The target was a dihydrofolate reductase family protein: MGRLIVSTTVSLDGYVNDAGGSLDWAAPDEQMHAFINARLSGIGTFLFGRRLYETMRVWDEVDVSDSPAMAEFAELWAAADKIVYSSSLDSVDTARTTLERTFDADAVRAFVEASDRDVEVGGPTLAATAFGAGIVDELSVYVAPVVLGGGTRLLPDGVRFDLELVDEHRFADGTVYLSYRVR

The starting design was a 71-residue minibinder: MTPQDRLLQRLIAALEDILEDLKGVDADKERATAKMLAKARRWFAAGNPTLEQVFEVILWIVKYESDTDWQ

Co-folded model of the target and the binder:
């Protein structure tokens, strides 16, 4: 039985991006990239909205021959199934991809429970929808040593989550990986 | 045109669509998107974009997306 996972880099004060548009603080070094890939190896299905799907599908075509970590990610991406949630796309034409018109929380919950491998939500907006519906099983964050003071919050306002810490790791640059089971 | 040129061109088109969707909706995100678009356009105009530059645009779009097209 799989788990529905949200995983991302985040500032200490809870933002996935800053208002100024810079992501220098969120770029993984080689060690962190390899650690992230190891966690992604258990993901059987990625869930995306239209915009992320149109972006991430470039991984099917990028030449990664000079980057071992990117080559590993490209292999993980190619091997995974994708579900795209969109009311505006006519069709999807990439391998292992399914199009759904709406993000139906009960249907997603049932899919995840029927899956042999884990399911990961892509992007902050779909993640917020999943949190608001109460269907997220695991929250894994890479907490960067930065306070942004603004931007897009990872977690929705007005909801309370109880969490159980199940894993942690400290990186040399001061980033801390924390993995929580969502109660 | 190299494969990375084509990929960066496609990502530029994605940023242009995102920017259009943000007009009059979120001034901070509109400004941030315009900055990334300008950067991506400079890389494309310079030619021979690196894999790291392509990845930076991908990561940016992932971290800044605000799509609600599933409701």
């Amino acid at each position: 039985m799989g788990r529905l996972i949200v995983s991302t880099t985040v500032s200490l004060d809870g933002y996935v991006n800053d208002a100024g548009g810079s992501l220098d603080w969120a770029a993984p070094d080689e060690q962190m990239h390899a650690f992230i890939n190891a966690r992604l190896s258990g993901i059987g299905t990625f869930l995306f909205g239209r915009r992320l799907y149109e972006t991430m599908r470039v991984w099917d075509e990028v030449d990664v021959s000079d980057s071992p970590a990117m080559a590993e990610f490209a292999e993980l991406w190619a091997a995974a199934d994708k579900i795209v949630y969109s009311s505006s796309l006519d069709s999807v034409d990439t391998a292992r991809t399914t199009l759904e018109r709406t993000f139906d929380a009960d249907a997603v919950r049932a899919f995840v429970e029927a899956s042999d491998r884990d399911v990961e939500v892509g992007g902050p907006t779909l993640a917020a929808t999943a949190f608001g519906a109460g269907i997220v099983d695991e929250l894994s964050v890479y907490v960067a040593p930065v306070v942004l003071g603004g931007g897009t919050r990872l977690l929705p306002d007005g909801v309370r989550f109880d969490l159980e810490l199940v894993d942690e790791h400290r990186f040399a640059d001061g980033t801390v990986y924390l993995s929580y089971r969502v109660r | 045109m190299t494969p990375q040129d084509r990929l960066l061109q496609r990502l530029i088109a994605a940023l242009e669509d995102i920017l259009e969707d943000l007009k009059g909706v979120d001034a901070d995100k509109e400004r941030a998107t315009a900055k990334m678009l300008a950067k991506a356009r400079r890389w494309f105009a310079a030619g021979n974009p690196t894999l790291e530059q392509v990845f930076e645009v991908i990561l940016w779009i992932v971290k800044y997306e605000s799509d609600t097209d599933w409701q």

The binder's third helix lay against target Leu23, Leu52, Trp59 and Met70, while its first helix faced target Arg51 and Val58. Its tail ran past target Thr125 toward Ser87 and Phe103. All structures and binding effects were computed, not measured, and may be mistaken. Each candidate was compared with the reference, the best design so far, and its replacements were kept only if it became the new reference.

## Candidate 1: Y64I

Binder Tyr64 lay along the target loop from Asn17 to Leu23, hydrogen bonding to Asp18 and Gly21. With Y64I, the predicted grip loosened. Isoleucine only grazed the target, suggesting that the loop needed tyrosine's ring, hydroxyl or both.

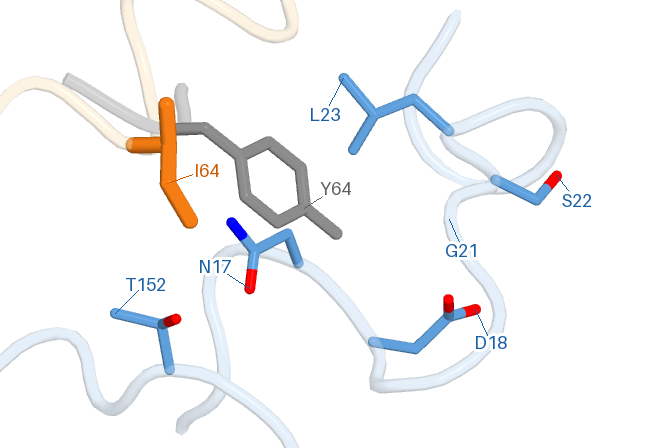
Y64I near target Asp18 and Gly21, with the old side chain gray, the new orange and target residues blue. Dashes in these pictures mark polar contacts in a single prediction; the text counts only contacts that most of the models share.

## Candidate 2: L7H and E65I

Binder Leu7 touched target Val58, Glu61 and Val62, while binder Glu65 hydrogen bonded to target Thr125. This pair was predicted to bind far more loosely. His7 kept its neighbors, but Ile65 bonded to Thr125 only through its backbone, making the lost carboxylate the likelier cause.

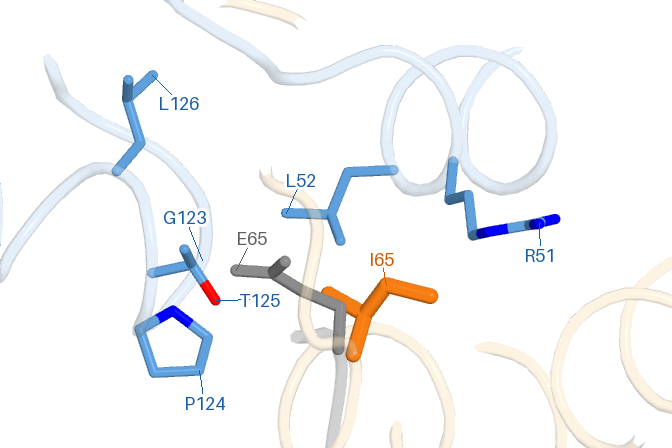
E65I near target Arg51 and Thr125.

## Candidate 3: A32G and F55Y

Binder Ala32 skimmed the target near Gly20, and binder Phe55 rested against target Trp59 and Met70. The replacements were predicted to leave binding about unchanged. Gly32 made no lasting contact, while Tyr55 also reached target Pro28 and His33, without evident net benefit.

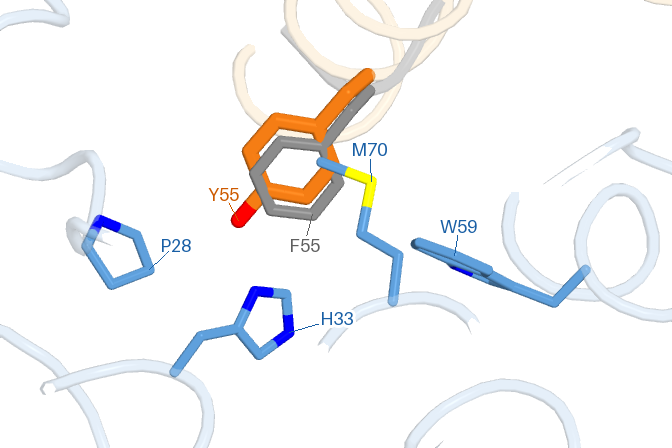
F55Y among target Pro28, His33, Trp59 and Met70.

## Candidate 4: K35N and Y64L

Binder Lys35 hydrogen bonded to the backbone of target Gly20, in the loop held by binder Tyr64. As a result of these replacements, much predicted affinity was lost. Asn35 preserved its bond but Leu64 scarcely met the loop, again implicating the missing tyrosine.

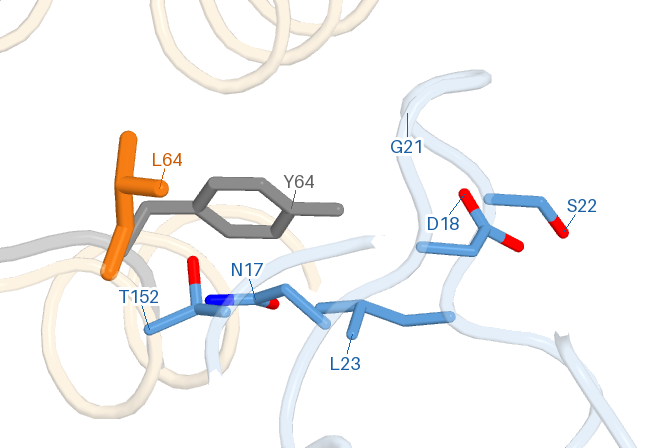
Y64L near target Asn17 and Asp18.

## Candidate 5: S66D and D69T

Binder Ser66 brushed target Thr125. Binder Asp69 formed a salt bridge with target Arg50 and hydrogen bonds with target Ser86, Ser87 and Ser88. The variant's modelled grip weakened. Asp66 gained a bond to Thr125, but Thr69 retained only a backbone bond to Ser87, probably a poor exchange for the aspartate's network.

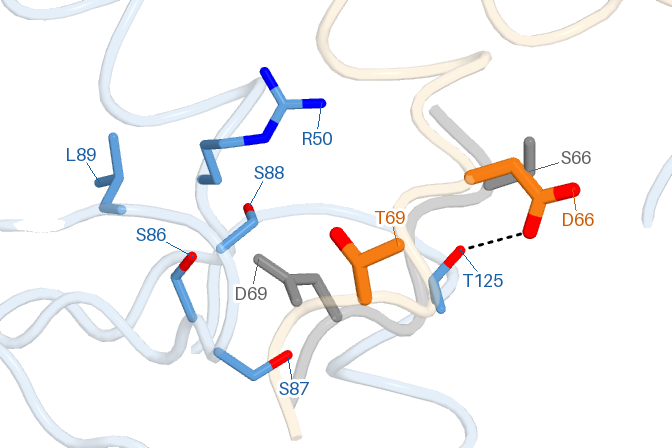
S66D and D69T with target Arg50, Ser87 and Thr125.

## Candidate 6: D67Y and D69Y

Binder Asp67 hydrogen bonded to the backbone of target Arg50 and Arg51, while binder Asp69 held the target's serines. The double replacement was expected to bind far more weakly. Tyr67 grazed target Thr152 and Tyr69 lay against target Thr125. Bulky, neutral rings apparently could not occupy the aspartates' polar sites.

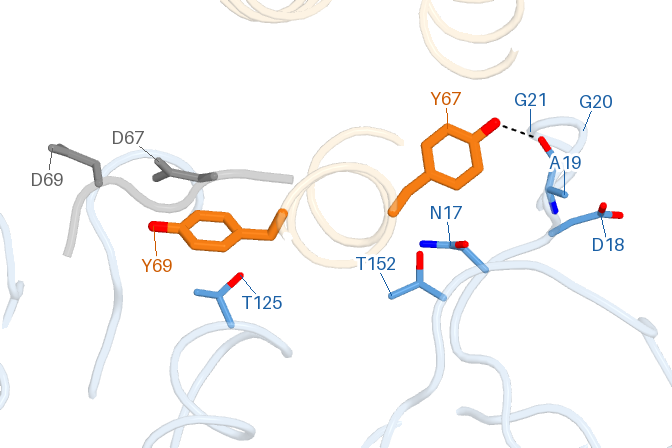
D67Y and D69Y near target Thr125 and Thr152, with the old binder overlaid on the new pose.

## Candidate 7: K63F and E65N

Binder Lys63 hydrogen bonded to target Thr8, Thr9 and Val16, and binder Glu65 to target Thr125. The calculations predicted weaker binding for this pair. Phe63 made nonpolar contacts but lacked lysine's side-chain bonds, and Asn65 hardly engaged the target. Either loss could have been responsible.

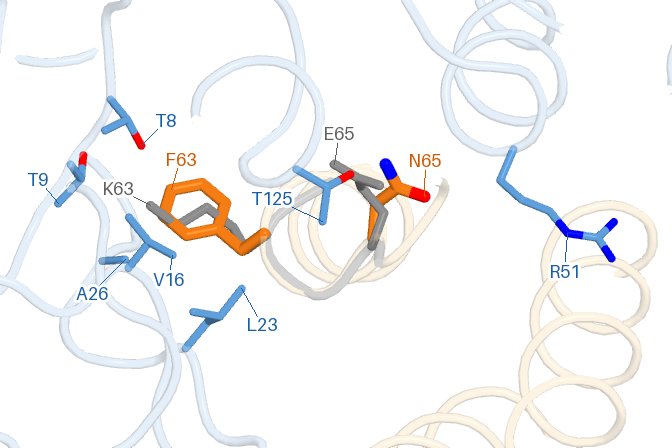
K63F and E65N with target Thr9, Val16 and Thr125.

## Candidate 8: I18Q and W70Y

Binder Ile18 touched target Arg51, and binder Trp70 nestled among target Tyr85, Phe103 and Leu126. With these replacements, predicted affinity rose, and the candidate became the reference. Gln18 still touched Arg51, while Tyr70 kept those neighbors and added hydrogen bonds to target Thr129 and the Thr125 backbone. Its hydroxyl plausibly helped, although neither replacement was tested alone.

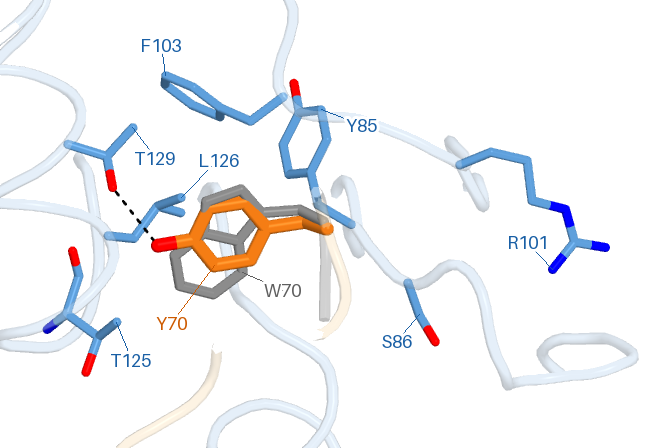
W70Y among target Tyr85, Phe103 and Thr129.

## Candidate 9: Q18N

Binder Gln18 leaned on target Arg51. When Q18N shortened it, the computed grip slackened. Asn18 still reached Arg51, so the local contacts did not explain the decline.

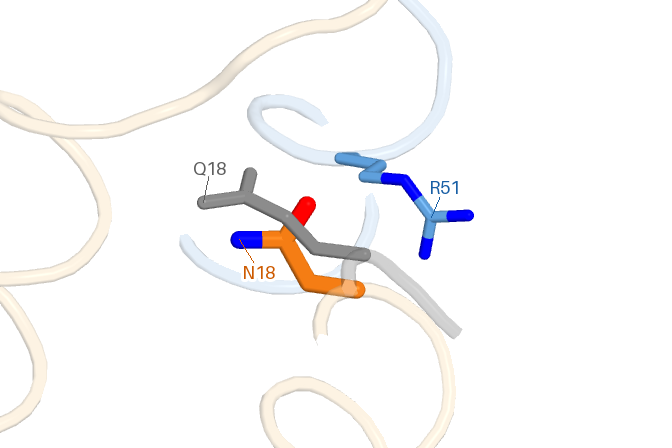
Q18N beside target Arg51.

## Candidate 10: A14V

Binder Ala14 only just reached target Arg51 and Thr55. The A14V variant was predicted to bind more tightly and became the reference. Val14 sat against target Arg51 and Glu54, its extra methyl groups probably filling space that alanine had left open.

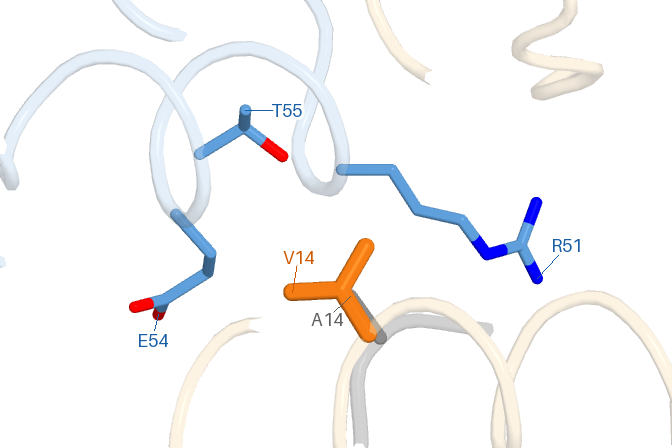
A14V near target Arg51, Glu54 and Thr55.

## Candidate 11: L51A and E65F

Binder Leu51 touched target Val62, and binder Glu65 still bonded to target Thr125. In the calculations, these replacements weakened binding greatly. Ala51 made little contact, and Phe65 met target Leu52 and Pro124 without bonding to Thr125. Lost packing and lost hydrogen bonds may both have contributed.

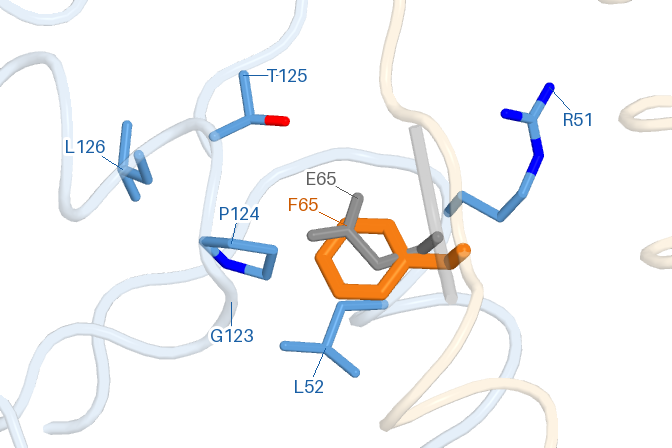
E65F near target Leu52, Pro124 and Thr125.

## Candidate 12: Y64T and Y70H

Binder Tyr64 hydrogen bonded to target Asp18 and Ser22, and binder Tyr70 to target Thr125 and Thr129. Replacing both cost predicted affinity. Thr64 touched only target Asn17, whereas His70 kept most contacts, including the Thr129 bond. Position 64 therefore seemed the likelier source.

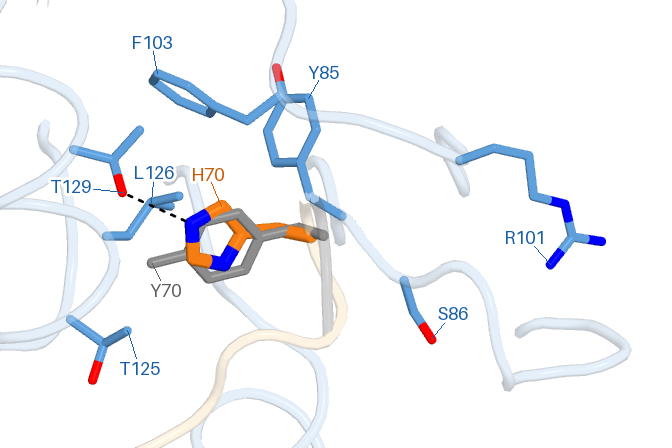
Y70H among target Tyr85, Phe103 and Thr129.

## Candidate 13: E65D

Binder Glu65 lay against target Pro124 while bonding to Thr125. With E65D, the predicted grip stayed about the same. The shorter acid lost its side-chain bonds to Thr125 but formed a salt bridge with target Arg51, which may have compensated.

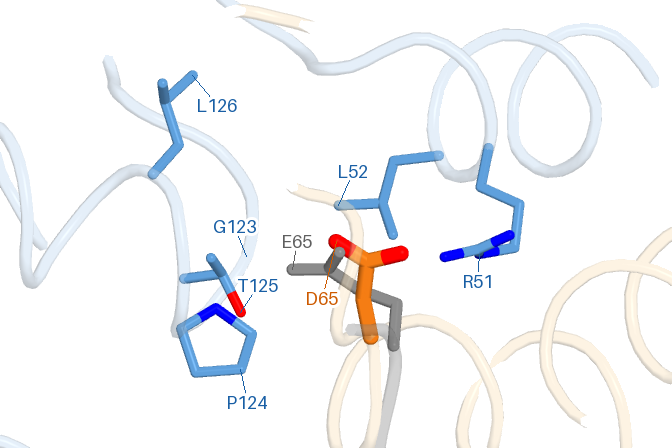
E65D near target Arg51 and Thr125.

## Candidate 14: K35H and D69Y

Binder Lys35 bonded to target Gly20, and binder Asp69 to target Arg50 and the serines. This candidate was modelled as a looser binder. His35 had no stable partner, and Tyr69 rested on target Tyr85 and Ser86 without the polar network. Neighboring binder Tyr70 also lost bonds, suggesting a disturbed tail.

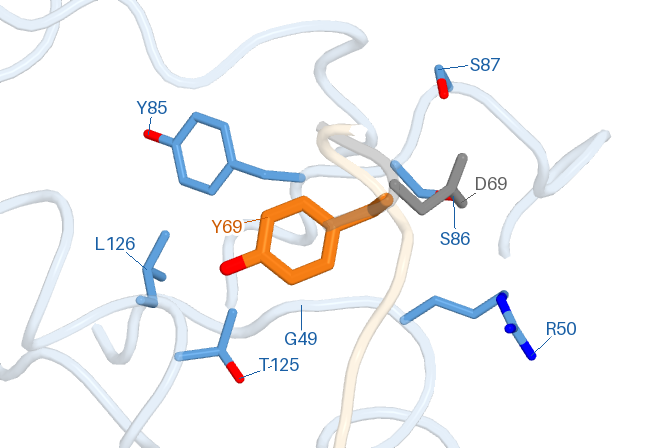
D69Y near target Arg50, Tyr85 and Ser86.

## Candidate 15: D28M and T68Y

Binder Asp28 touched target Ala19, and binder Thr68 skimmed target Thr125. The calculations predicted essentially unchanged binding. Met28 kept the same partner and Tyr68 settled against Thr125, so these contacts were perhaps peripheral.

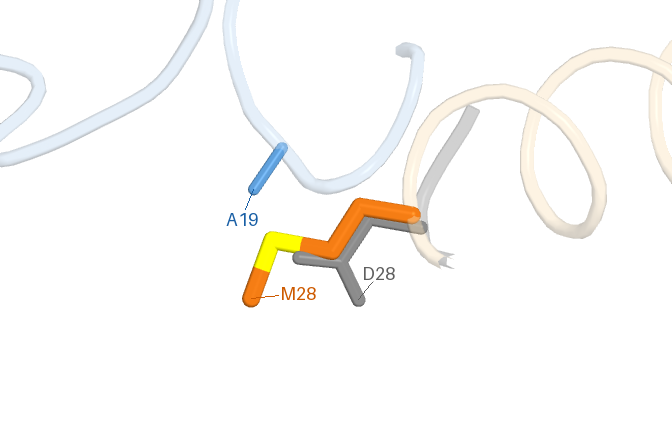
D28M beside target Ala19.

## Candidate 16: E65F and D67P

Binder Glu65 and Asp67 tied the tail to target Thr125, Arg50 and Arg51. As a result of replacing them, predicted affinity fell sharply. Phe65 touched Arg51, Pro67 made only glancing contact, and the binder shifted. Neither new side chain could supply the acids' hydrogen bonds, which likely unsettled the interface.

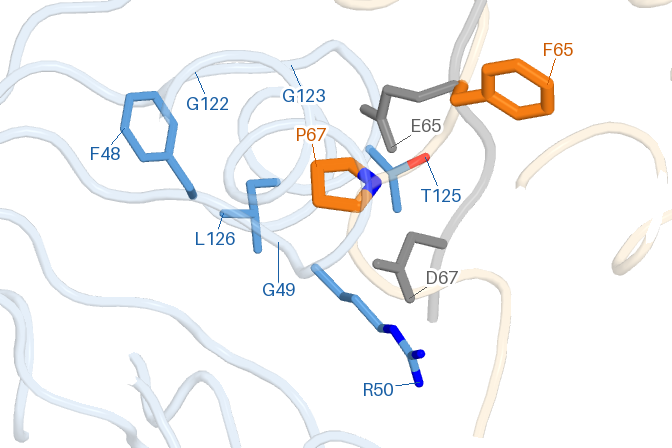
E65F and D67P near target Arg50 and Thr125.

## Candidate 17: L7A and W60F

Binder Leu7 contacted target Val58, Glu61 and Val62, while binder Trp60 touched target Leu23 and bonded to target Gly21. The variant's predicted grip tightened, making it the reference. Ala7 retained Val58 and Phe60 retained Leu23, while binder Pro3 and Gln4 gained contacts with target Val62 and Asp63. Smaller side chains may have let the first helix settle closer, though their contributions were not separated.

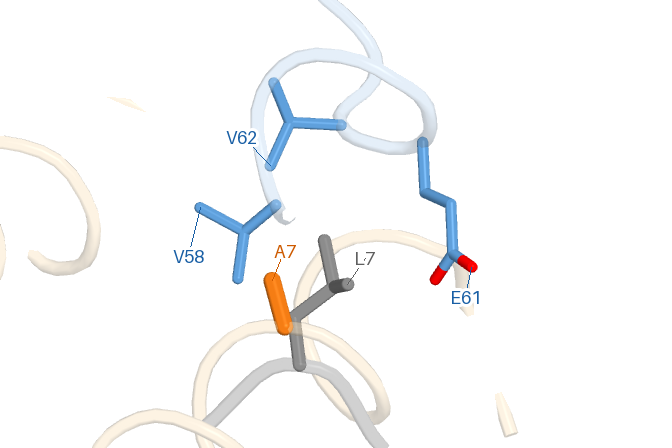
L7A near target Val58, Glu61 and Val62.

## Candidate 18: K35E and F55M

Binder Lys35 now only brushed target Gly20, and binder Phe55 touched target Pro28, His33, Trp59 and Met70. This candidate was predicted to bind much like the reference. Glu35 remained marginal, and Met55 kept Trp59 and Met70, apparently enough hydrophobic contact.

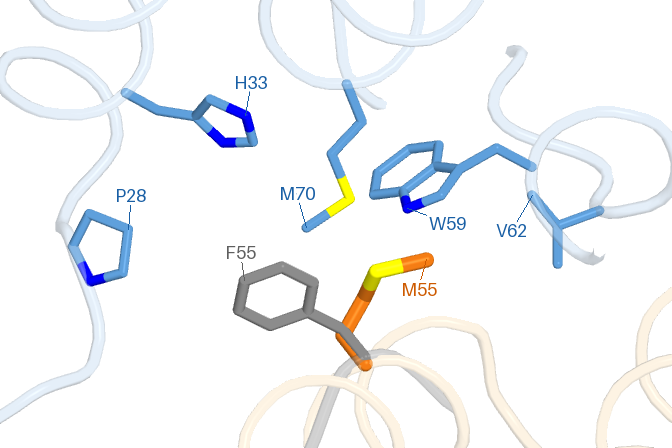
F55M near target Trp59 and Met70.

## The final design

Candidate 17 was best overall, carrying L7A, A14V, I18Q, W60F and W70Y. It was predicted to bind far better than the start, with a confidently modelled interface.

Its sequence was: MTPQDRALQRLIAVLEDQLEDLKGVDADKERATAKMLAKARRWFAAGNPTLEQVFEVILFIVKYESDTDYQ

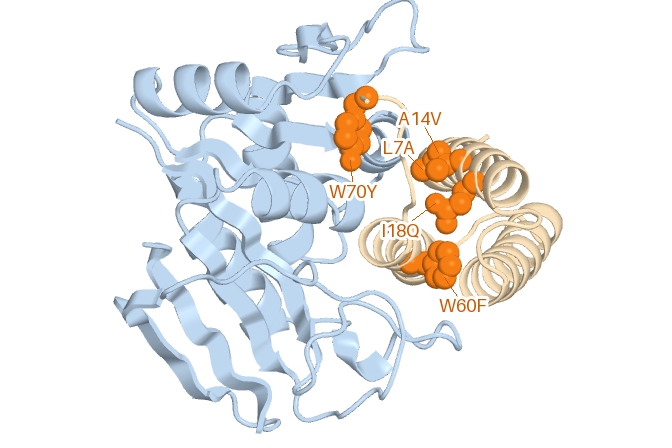
The final complex, with the target pale blue, the binder pale orange and changed side chains as orange spheres.

The predictions favored an acidic binder tail: glutamate or aspartate at 65 near target Thr125, Asp67 against the target backbone at Arg50 and Arg51, and Asp69 among the target's serines. They also favored binder Tyr64 along the target's Asp18 loop and, on evidence from paired replacements, binder Lys63 and Tyr70 for combined packing and hydrogen bonding.

Elsewhere on the binder, they preferred valine to alanine at 14, glutamine to asparagine at 18, and the smaller Ala7 and Phe60 together. Position 55 tolerated phenylalanine, tyrosine or methionine against target Trp59 and Met70. The predictions argued against exchanging binder Tyr64 for a smaller, nonaromatic residue, or trading the tail acids for neutral side chains, especially bulky hydrophobic ones.